Mutating a minibinder against a Nitrospira nucleotidyltransferase domain protein

The target was a nucleotidyltransferase domain-containing protein from Nitrospira sp.

Target sequence: MKDEKLESAVTYLKQTVPGLLVVYRFGSEAQGTATPGSDIDLAVLAQNRLAPNTLVELQQRLATMLHRDVDLIDLRAISTVMQMQVLSTDDCLFSGDDRAREWFEMVVYASYARLNEERSGILDDVRTRGSVYAG

Starting binder sequence: NLSPEEIYRKLFKQFMKLLRQLEEEGEESAEEKRAFKELMEDFLKDSLKNSTDPDLRELAKEMIEEVEEVE

The predicted pose of the binder on its target:
Amino acid sequence: MKDEKLESAVTYLKQTVPGLLVVYRFGSEAQGTATPGSDIDLAVLAQNRLAPNTLVELQQRLATMLHRDVDLIDLRAISTVMQMQVLSTDDCLFSGDDRAREWFEMVVYASYARLNEERSGILDDVRTRGSVYAG
Amino acid sequence: NLSPEEIYRKLFKQFMKLLRQLEEEGEESAEEKRAFKELMEDFLKDSLKNSTDPDLRELAKEMIEEVEEVE
């Protein structure tokens, strides 16, 4: 589902972000808490990492356009865990280069698969030892 | 939240989707298709050799067979 304001926001990003490849929407999980004010979480992928001040300006403009709080993130600037949370929502609002998108997504899935295997073994050992010391 | 098996299946789904797109492009993308296929084969062979999870090793084996059938 897309509303007219969200389509306008995507159009704005297409016109403003050089090398924009993909725009995703994702849930309020980007904030890490269940807060009653979280409205719109957007993630962008561009050919190059965006400057932090550019991201702030875009976020402010989007919030004005949408009349809602916006959390805008750059997929190149966040952790693999966060990248996977965005991709798991599977809510792609715009894809300007399907091949670049597929490559990016594949790299994220592969990185996360490796990370998850390593963490599974370690987490089991830590939980056993951690409950003795922490608890 | 995704199990390791679910992650592998998502990865493989995306790999096959891109591979199909490259195949449809024919000869102009043949080098890219070959490179991409080799990358996925390398990932899966590493999993088969090094994963301590026998279910993931079996899944990687099945996926390698599917990748190798693509020409």

Every structure and effect described here was predicted by computer rather than measured.

The first candidate, p.Glu25Arg + p.Ser29Ala + p.Glu32Asp, appeared highly detrimental to predicted binding. In the starting binder, Glu25 of helix 1 and Glu32 of helix 2 both formed salt bridges with target Arg99, which the binder's loop residue Ser29 only grazed. Glu32 also hydrogen bonded to target Trp103. Reversing one charge and shortening the other acid may have undone this arrangement, although the candidate could not be placed reliably on the target. The starting design remained the parent, the best design so far.

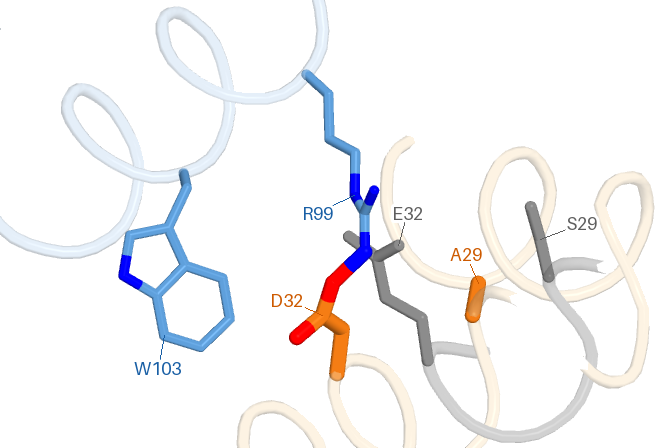
Binder mutations p.Glu32Asp and p.Ser29Ala beside target Arg99 and Trp103, with old side chains gray, new ones orange and target residues blue. Only one of the repeated predictions is pictured each time, with dashes for its possible hydrogen bonds; some don't hold up in repeat predictions, and the text doesn't count them.

For p.Phe15Tyr + p.Lys17Ile + p.Leu18Tyr, the computed verdict was strongly detrimental. On the parent's first helix, Phe15 brushed target Met106, Lys17 paired with target Glu102, and Leu18 lay against target Arg99, Glu102 and Trp103. No dependable binding geometry emerged. Isoleucine could not supply the salt bridge, and tyrosine may have been too bulky at position 18, but these effects were not separated.

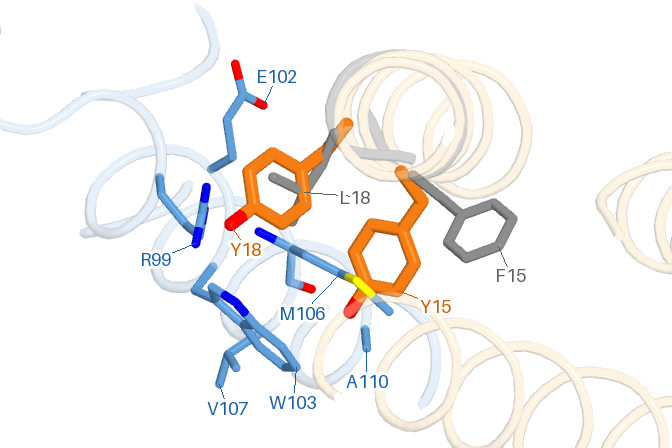
Mutations p.Leu18Tyr and p.Phe15Tyr, overlaid on the parent's pose near target Arg99, Glu102, Trp103 and Met106.

With p.Leu2Ile + p.Lys17Gln + p.Glu32Leu, the binder was predicted to hold the target far less firmly. Leu2, in the binder's opening loop, had made only glancing contact with target Met84 and Asn116. The other mutations removed the charges that had paired with target Glu102 and Arg99, along with the hydrogen bond acceptor for target Trp103. Those losses seemed the likelier cause, though the new contacts were uncertain.

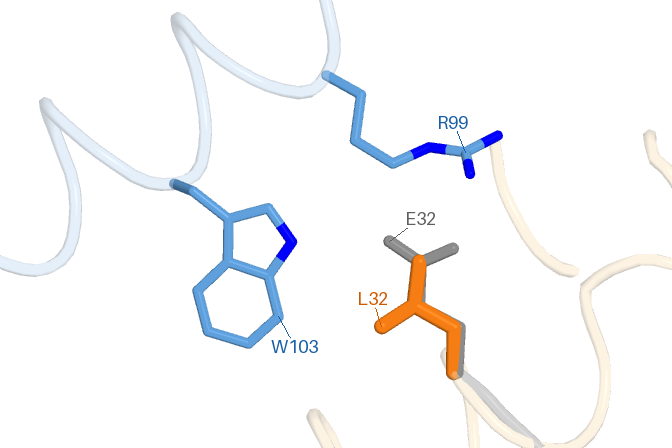
Mutation p.Glu32Leu, overlaid on the parent's pose beside target Arg99 and Trp103.

The combination p.Leu2Gln + p.Leu11Ile + p.Phe36Lys appeared very damaging to modelled binding. Binder Leu11, in helix 1, had rested on target Met106, Tyr109 and Ala110, while binder Phe36, in helix 2, had covered target Trp103 and Met106. The candidate had no trustworthy pose to inspect. Burying a lysine against these largely nonpolar side chains would probably be costly, and isoleucine, which branches closer to the backbone than leucine, may also have fitted poorly.

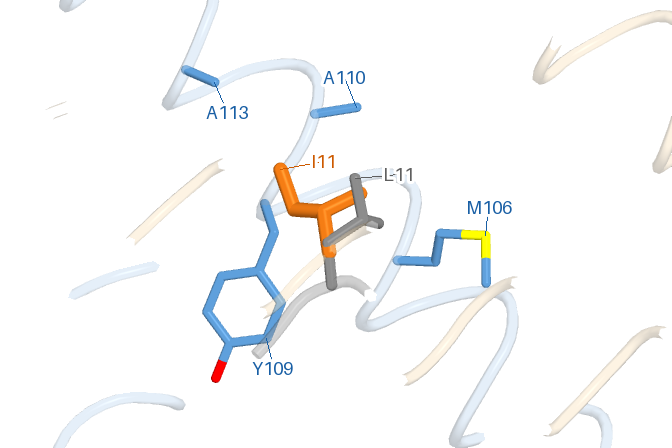
Mutation p.Leu11Ile among target Met106, Tyr109, Ala110 and Ala113.

The candidate p.Ser3Tyr + p.Lys10Met + p.Met40Thr was assessed, and its predicted binding was much worse. Neither Ser3 in the binder's opening loop nor Met40 in its second helix had touched the target consistently, whereas Lys10 in its first helix had leaned on target Tyr109. The new placement was unreliable, and the old contacts did not explain so large a loss.

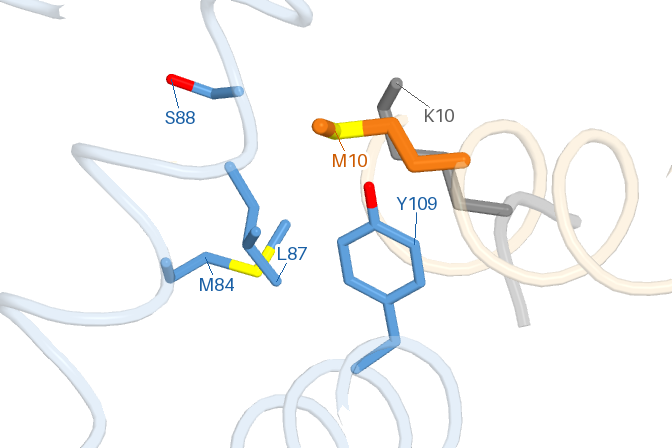
Mutation p.Lys10Met near target Met84, Leu87, Ser88 and Tyr109.

With p.Leu39Ala, the binder was expected to hold the target about as firmly as before. Leu39, on binder helix 2, had touched target Trp103 and Met106, and the short alanine made no lasting contact. That packing therefore seemed dispensable in this parent, showing that a residue can lie in an interface without contributing much. The mutation was not kept.

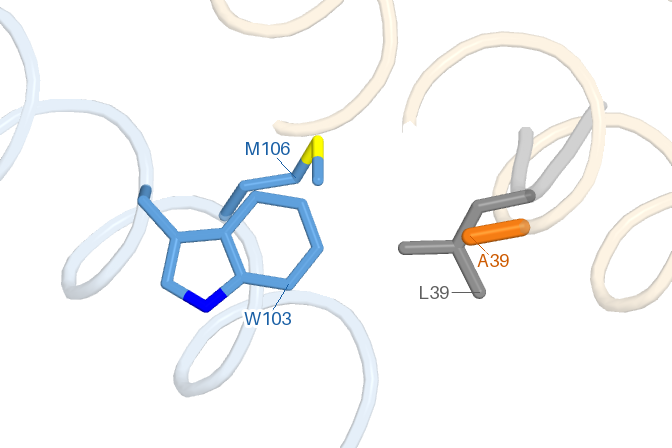
Mutation p.Leu39Ala opposite target Trp103 and Met106.

The set p.Pro4Tyr + p.Glu25Ile + p.Phe36Lys appeared detrimental to predicted binding. Pro4, at the start of binder helix 1, had no stable partner. Isoleucine at position 25 removed an acid that had paired with target Arg99, and lysine again replaced the ring covering target Trp103 and Met106. Either change could have accounted for the loss, but the complex was too uncertain to tell.

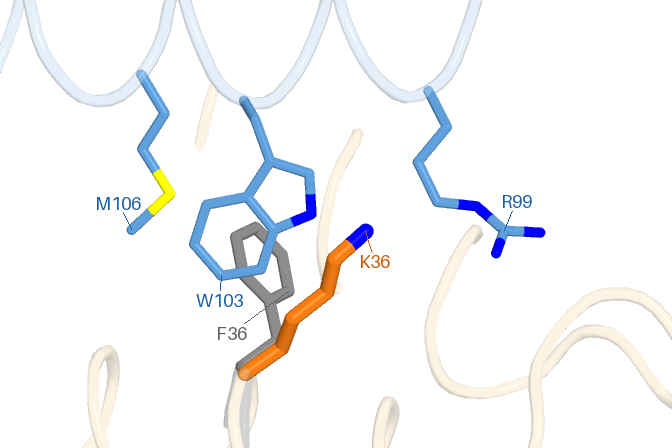
Mutation p.Phe36Lys, overlaid on the parent's pose near target Arg99, Trp103 and Met106.

For p.Phe43Leu, the computed verdict was detrimental. In binder helix 2, Phe43 had lain against target Ala110 and Arg114, and the leucine candidate could not be positioned with confidence. Since both side chains are hydrophobic, the result suggested that this site needed the reach or flat face of the ring.

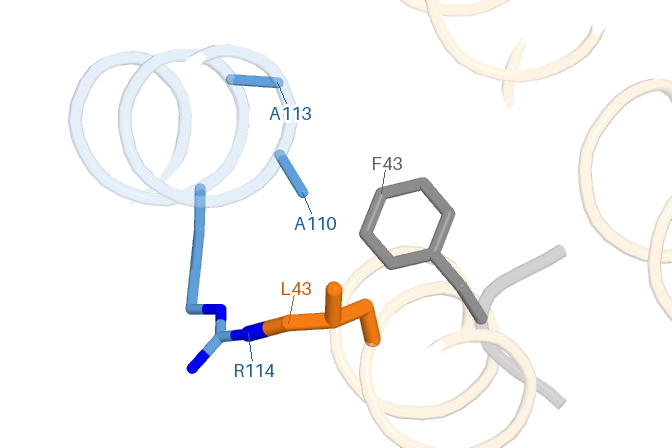
Mutation p.Phe43Leu beside target Ala110, Ala113 and Arg114.

With p.Phe36Leu, the binder was predicted to hold the target far more firmly. Leucine kept the same partners, target Trp103 and Met106. Elsewhere, binder Gln14 gained contact with target Met106, while binder Leu18 lost target Glu102 and binder Leu39 lost target Trp103. These exchanges did not by themselves explain the gain. Perhaps the smaller side chain let the helices settle better against the bulky tryptophan. The same substitution had thus given opposite results at two sites on one helix. This candidate became the parent.

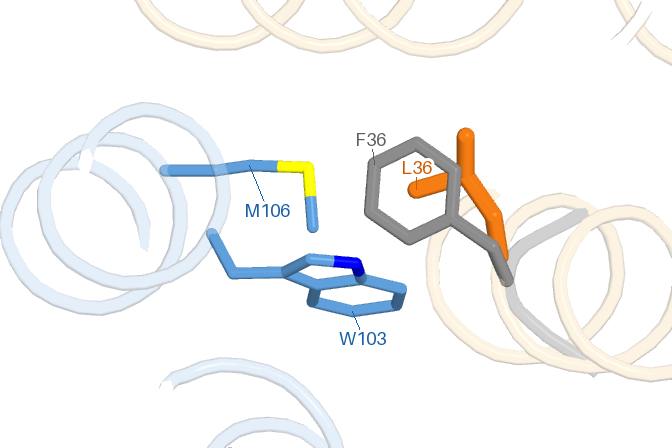
Mutation p.Phe36Leu against target Trp103 and Met106, with the old binder overlaid on the new pose.

The mutation p.Leu36Ile appeared inconsequential for predicted binding. Isoleucine still met target Trp103 and Met106, and binder Leu18 picked up contact with target Arg99. Position 36 seemed to accept a medium-sized aliphatic side chain with either branching pattern. The parent kept its leucine.

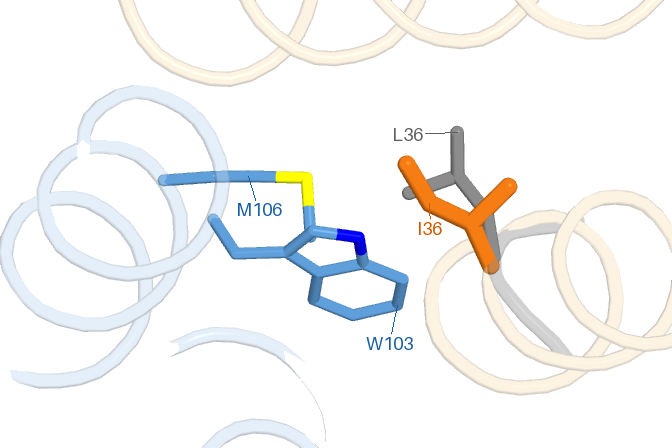
Mutation p.Leu36Ile against target Trp103 and Met106.

When p.Lys10Arg + p.Leu11Phe + p.Gln14Asn was assessed, the computed verdict was strongly beneficial. All three sites lay on binder helix 1. Where Lys10 had only leaned on target Tyr109, Arg10 also touched target Asp90 and hydrogen bonded to the backbone of target Leu87 and Ser88. Arginine's broad guanidinium group is well suited to donating hydrogen bonds to neighboring carbonyls. Binder Phe11 retained target Met106 and Tyr109 but gave up Ala110. The shorter Asn14 of the binder kept the hydrogen bond to target Glu105 and the packing against target Glu102 and Met106, but no longer packed against Glu105 or Tyr109.

The binder also shifted as a whole. Its Leu2 reached target Ser88, its Ile7 traded target Ala113 for Met84 and Tyr109, and its Tyr8 lost both target Ala113 and a hydrogen bond to target Glu117. The new backbone hydrogen bonds were a plausible source of the gain, but no mutation could be credited alone. All three joined Leu36 in the new parent.

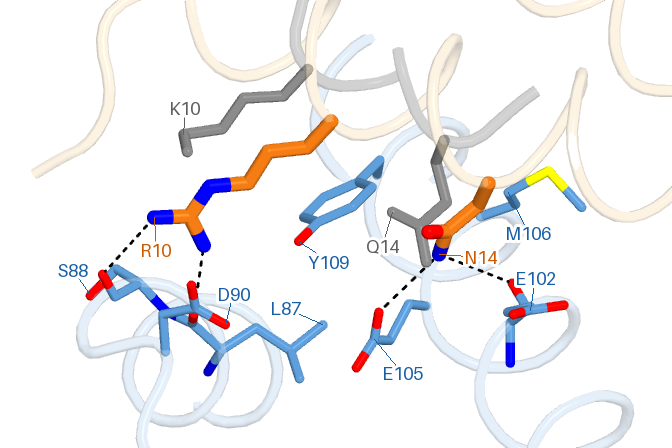
Mutations p.Gln14Asn and p.Lys10Arg with target Leu87, Ser88, Asp90, Glu102, Glu105, Met106 and Tyr109.

With p.Gln21Met, the modelled binder held the target about as firmly as the parent did. Gln21, on binder helix 1, had skimmed target Arg99, whereas methionine lay against target Asp98 and Arg99. The pose moved, adding hydrogen bonds from binder Arg10 to target Tyr109 and from binder Asn14 to target Glu102, and bringing binder Phe11 onto target Ala110. Some packing against target Met84, Asp90 and Glu102 was lost. Gains and losses may have cancelled, and the parent stood.

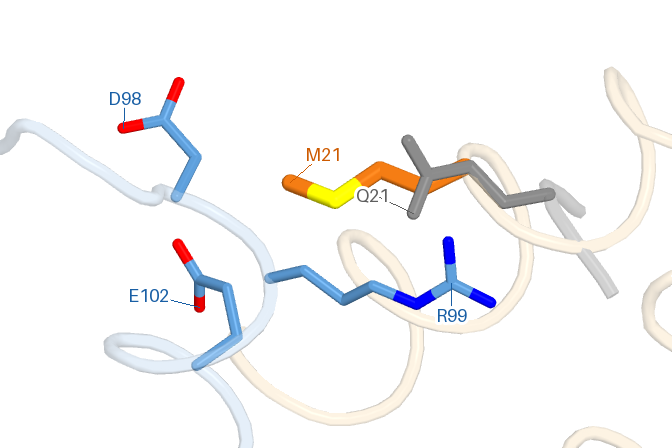
Mutation p.Gln21Met near target Asp98, Arg99 and Glu102.

The mutation p.Lys13Arg appeared to make little difference to predicted binding. Lys13, on binder helix 1, had no persistent target contact, and arginine only just reached target Asp90. This position was probably too peripheral for the exchange to matter, and lysine was retained.

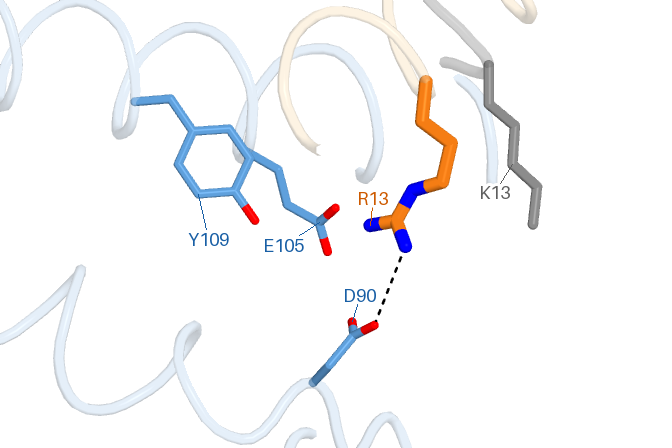
Mutation p.Lys13Arg near target Asp90, Glu105 and Tyr109.

For p.Asp46Glu, the computed verdict was neutral. Either acid, on binder helix 2, packed against target Arg114 and formed a salt bridge with it. The longer glutamate also touched target Ala113 but approached the negative charge of target Glu117, so repulsion may have offset the added packing. The parent was unchanged.

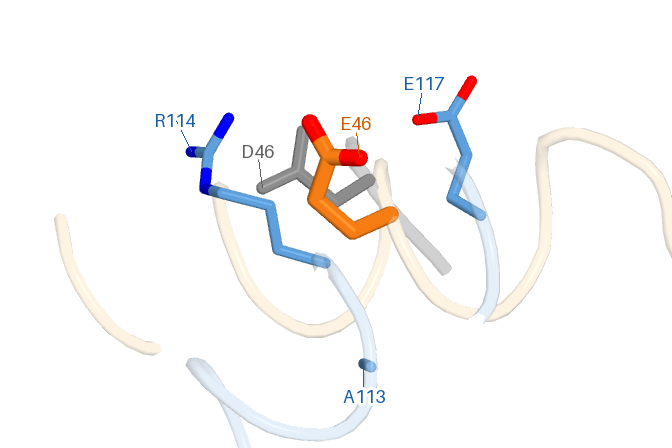
Mutation p.Asp46Glu beside target Ala113, Arg114 and Glu117.

With p.Leu18Phe, the binder was predicted to hold the target much less firmly. The parent's Leu18 was nestled among target Arg99, Glu102, Trp103 and Met106, and no convincing complex formed with phenylalanine there. The ring was probably too large for this space, a reading consistent with the earlier candidate that carried tyrosine here. The mutation was discarded.

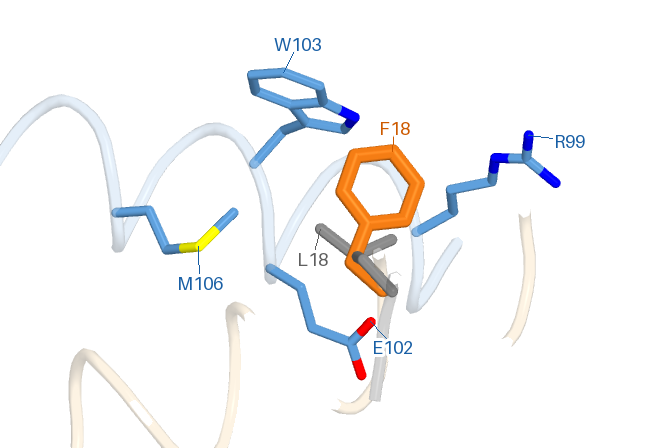
Mutation p.Leu18Phe, overlaid on the parent's pose among target Arg99, Glu102, Trp103 and Met106.

The mutation p.Leu18Ile appeared inconsequential for modelled binding. Isoleucine kept target Glu102 and Trp103 but not Arg99 or Met106, and binder Lys17 came near the like charge of target Arg101. Position 18 apparently tolerated lost contacts better than added bulk. Leucine stayed in the parent.

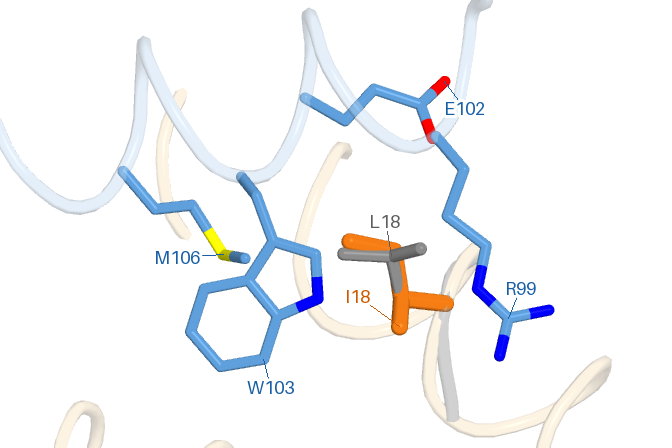
Mutation p.Leu18Ile among target Arg99, Glu102, Trp103 and Met106.

The candidate p.Lys13Arg + p.Leu22Tyr + p.Asp46Glu was assessed, and predicted binding was essentially unchanged. Binder Arg13 now formed a salt bridge with target Asp90. On binder helix 1, Leu22 had hardly met target Arg99, whereas Tyr22 hydrogen bonded to target Trp103. Binder Phe15 also gained packing against target Met106, and binder Gln21 a hydrogen bond to target Arg99.

Against this, binder Glu46 touched target Ala113 and Arg114 without the salt bridge and sat near target Glu117. Binder Lys17 and Glu32 lost their salt bridges, and binder Leu18 left target Met106. New interactions seemed merely to have replaced old ones, and the parent was retained.

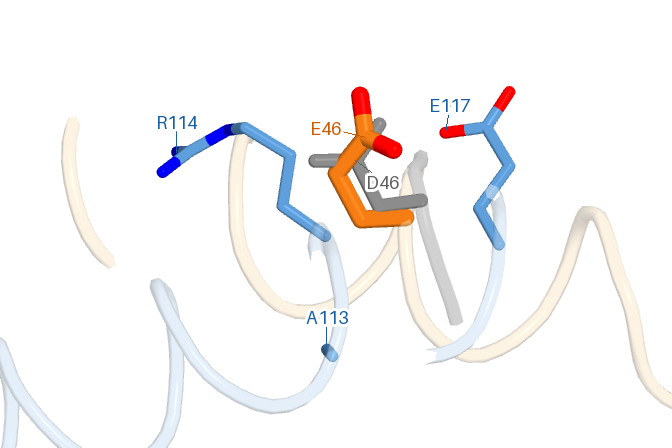
Mutation p.Asp46Glu in the combined candidate, with target Ala113, Arg114 and Glu117.

The best design overall carried p.Lys10Arg + p.Leu11Phe + p.Gln14Asn + p.Phe36Leu. Its predicted binding was far better than that of the starting design, and its interface was modelled with confidence.

Final binder sequence: NLSPEEIYRRFFKNFMKLLRQLEEEGEESAEEKRALKELMEDFLKDSLKNSTDPDLRELAKEMIEEVEEVE

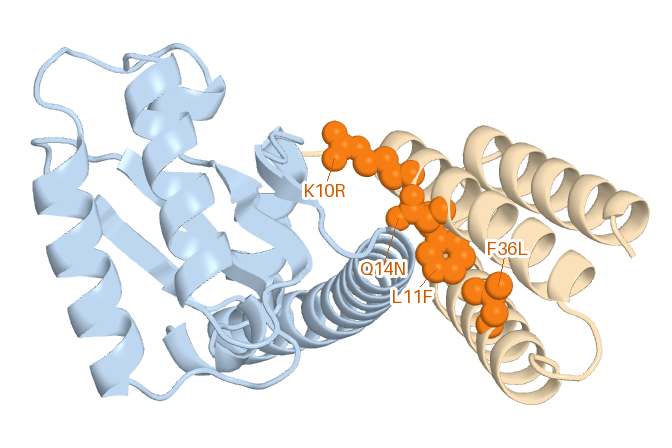
The final complex, with the target pale blue, the binder pale orange and the side chains that differ from the start as orange spheres.

The predictions favored a binder that covered target Trp103, Met106, Tyr109 and Ala110 with hydrophobic side chains of suitable size: leucine or isoleucine at binder positions 18 and 36, and phenylalanine at 43. They also favored binder Arg10, Phe11 and Asn14 as a group, which combined packing with hydrogen bonds to target Glu105 and the backbone of target Leu87 and Ser88. Around this core, the best design matched charges, with binder Glu25 and Glu32 facing target Arg99, binder Lys17 facing target Glu102, and binder Asp46 facing target Arg114.

The predictions disfavored aromatic rings at binder positions 18 and 36, and leucine at 43. Candidates that put lysine at 36 or removed the matching charges at 17, 25 or 32 also fared poorly, although those changes were never tested alone. Extra contacts at binder positions 13, 21, 22 and 46 brought no net predicted benefit.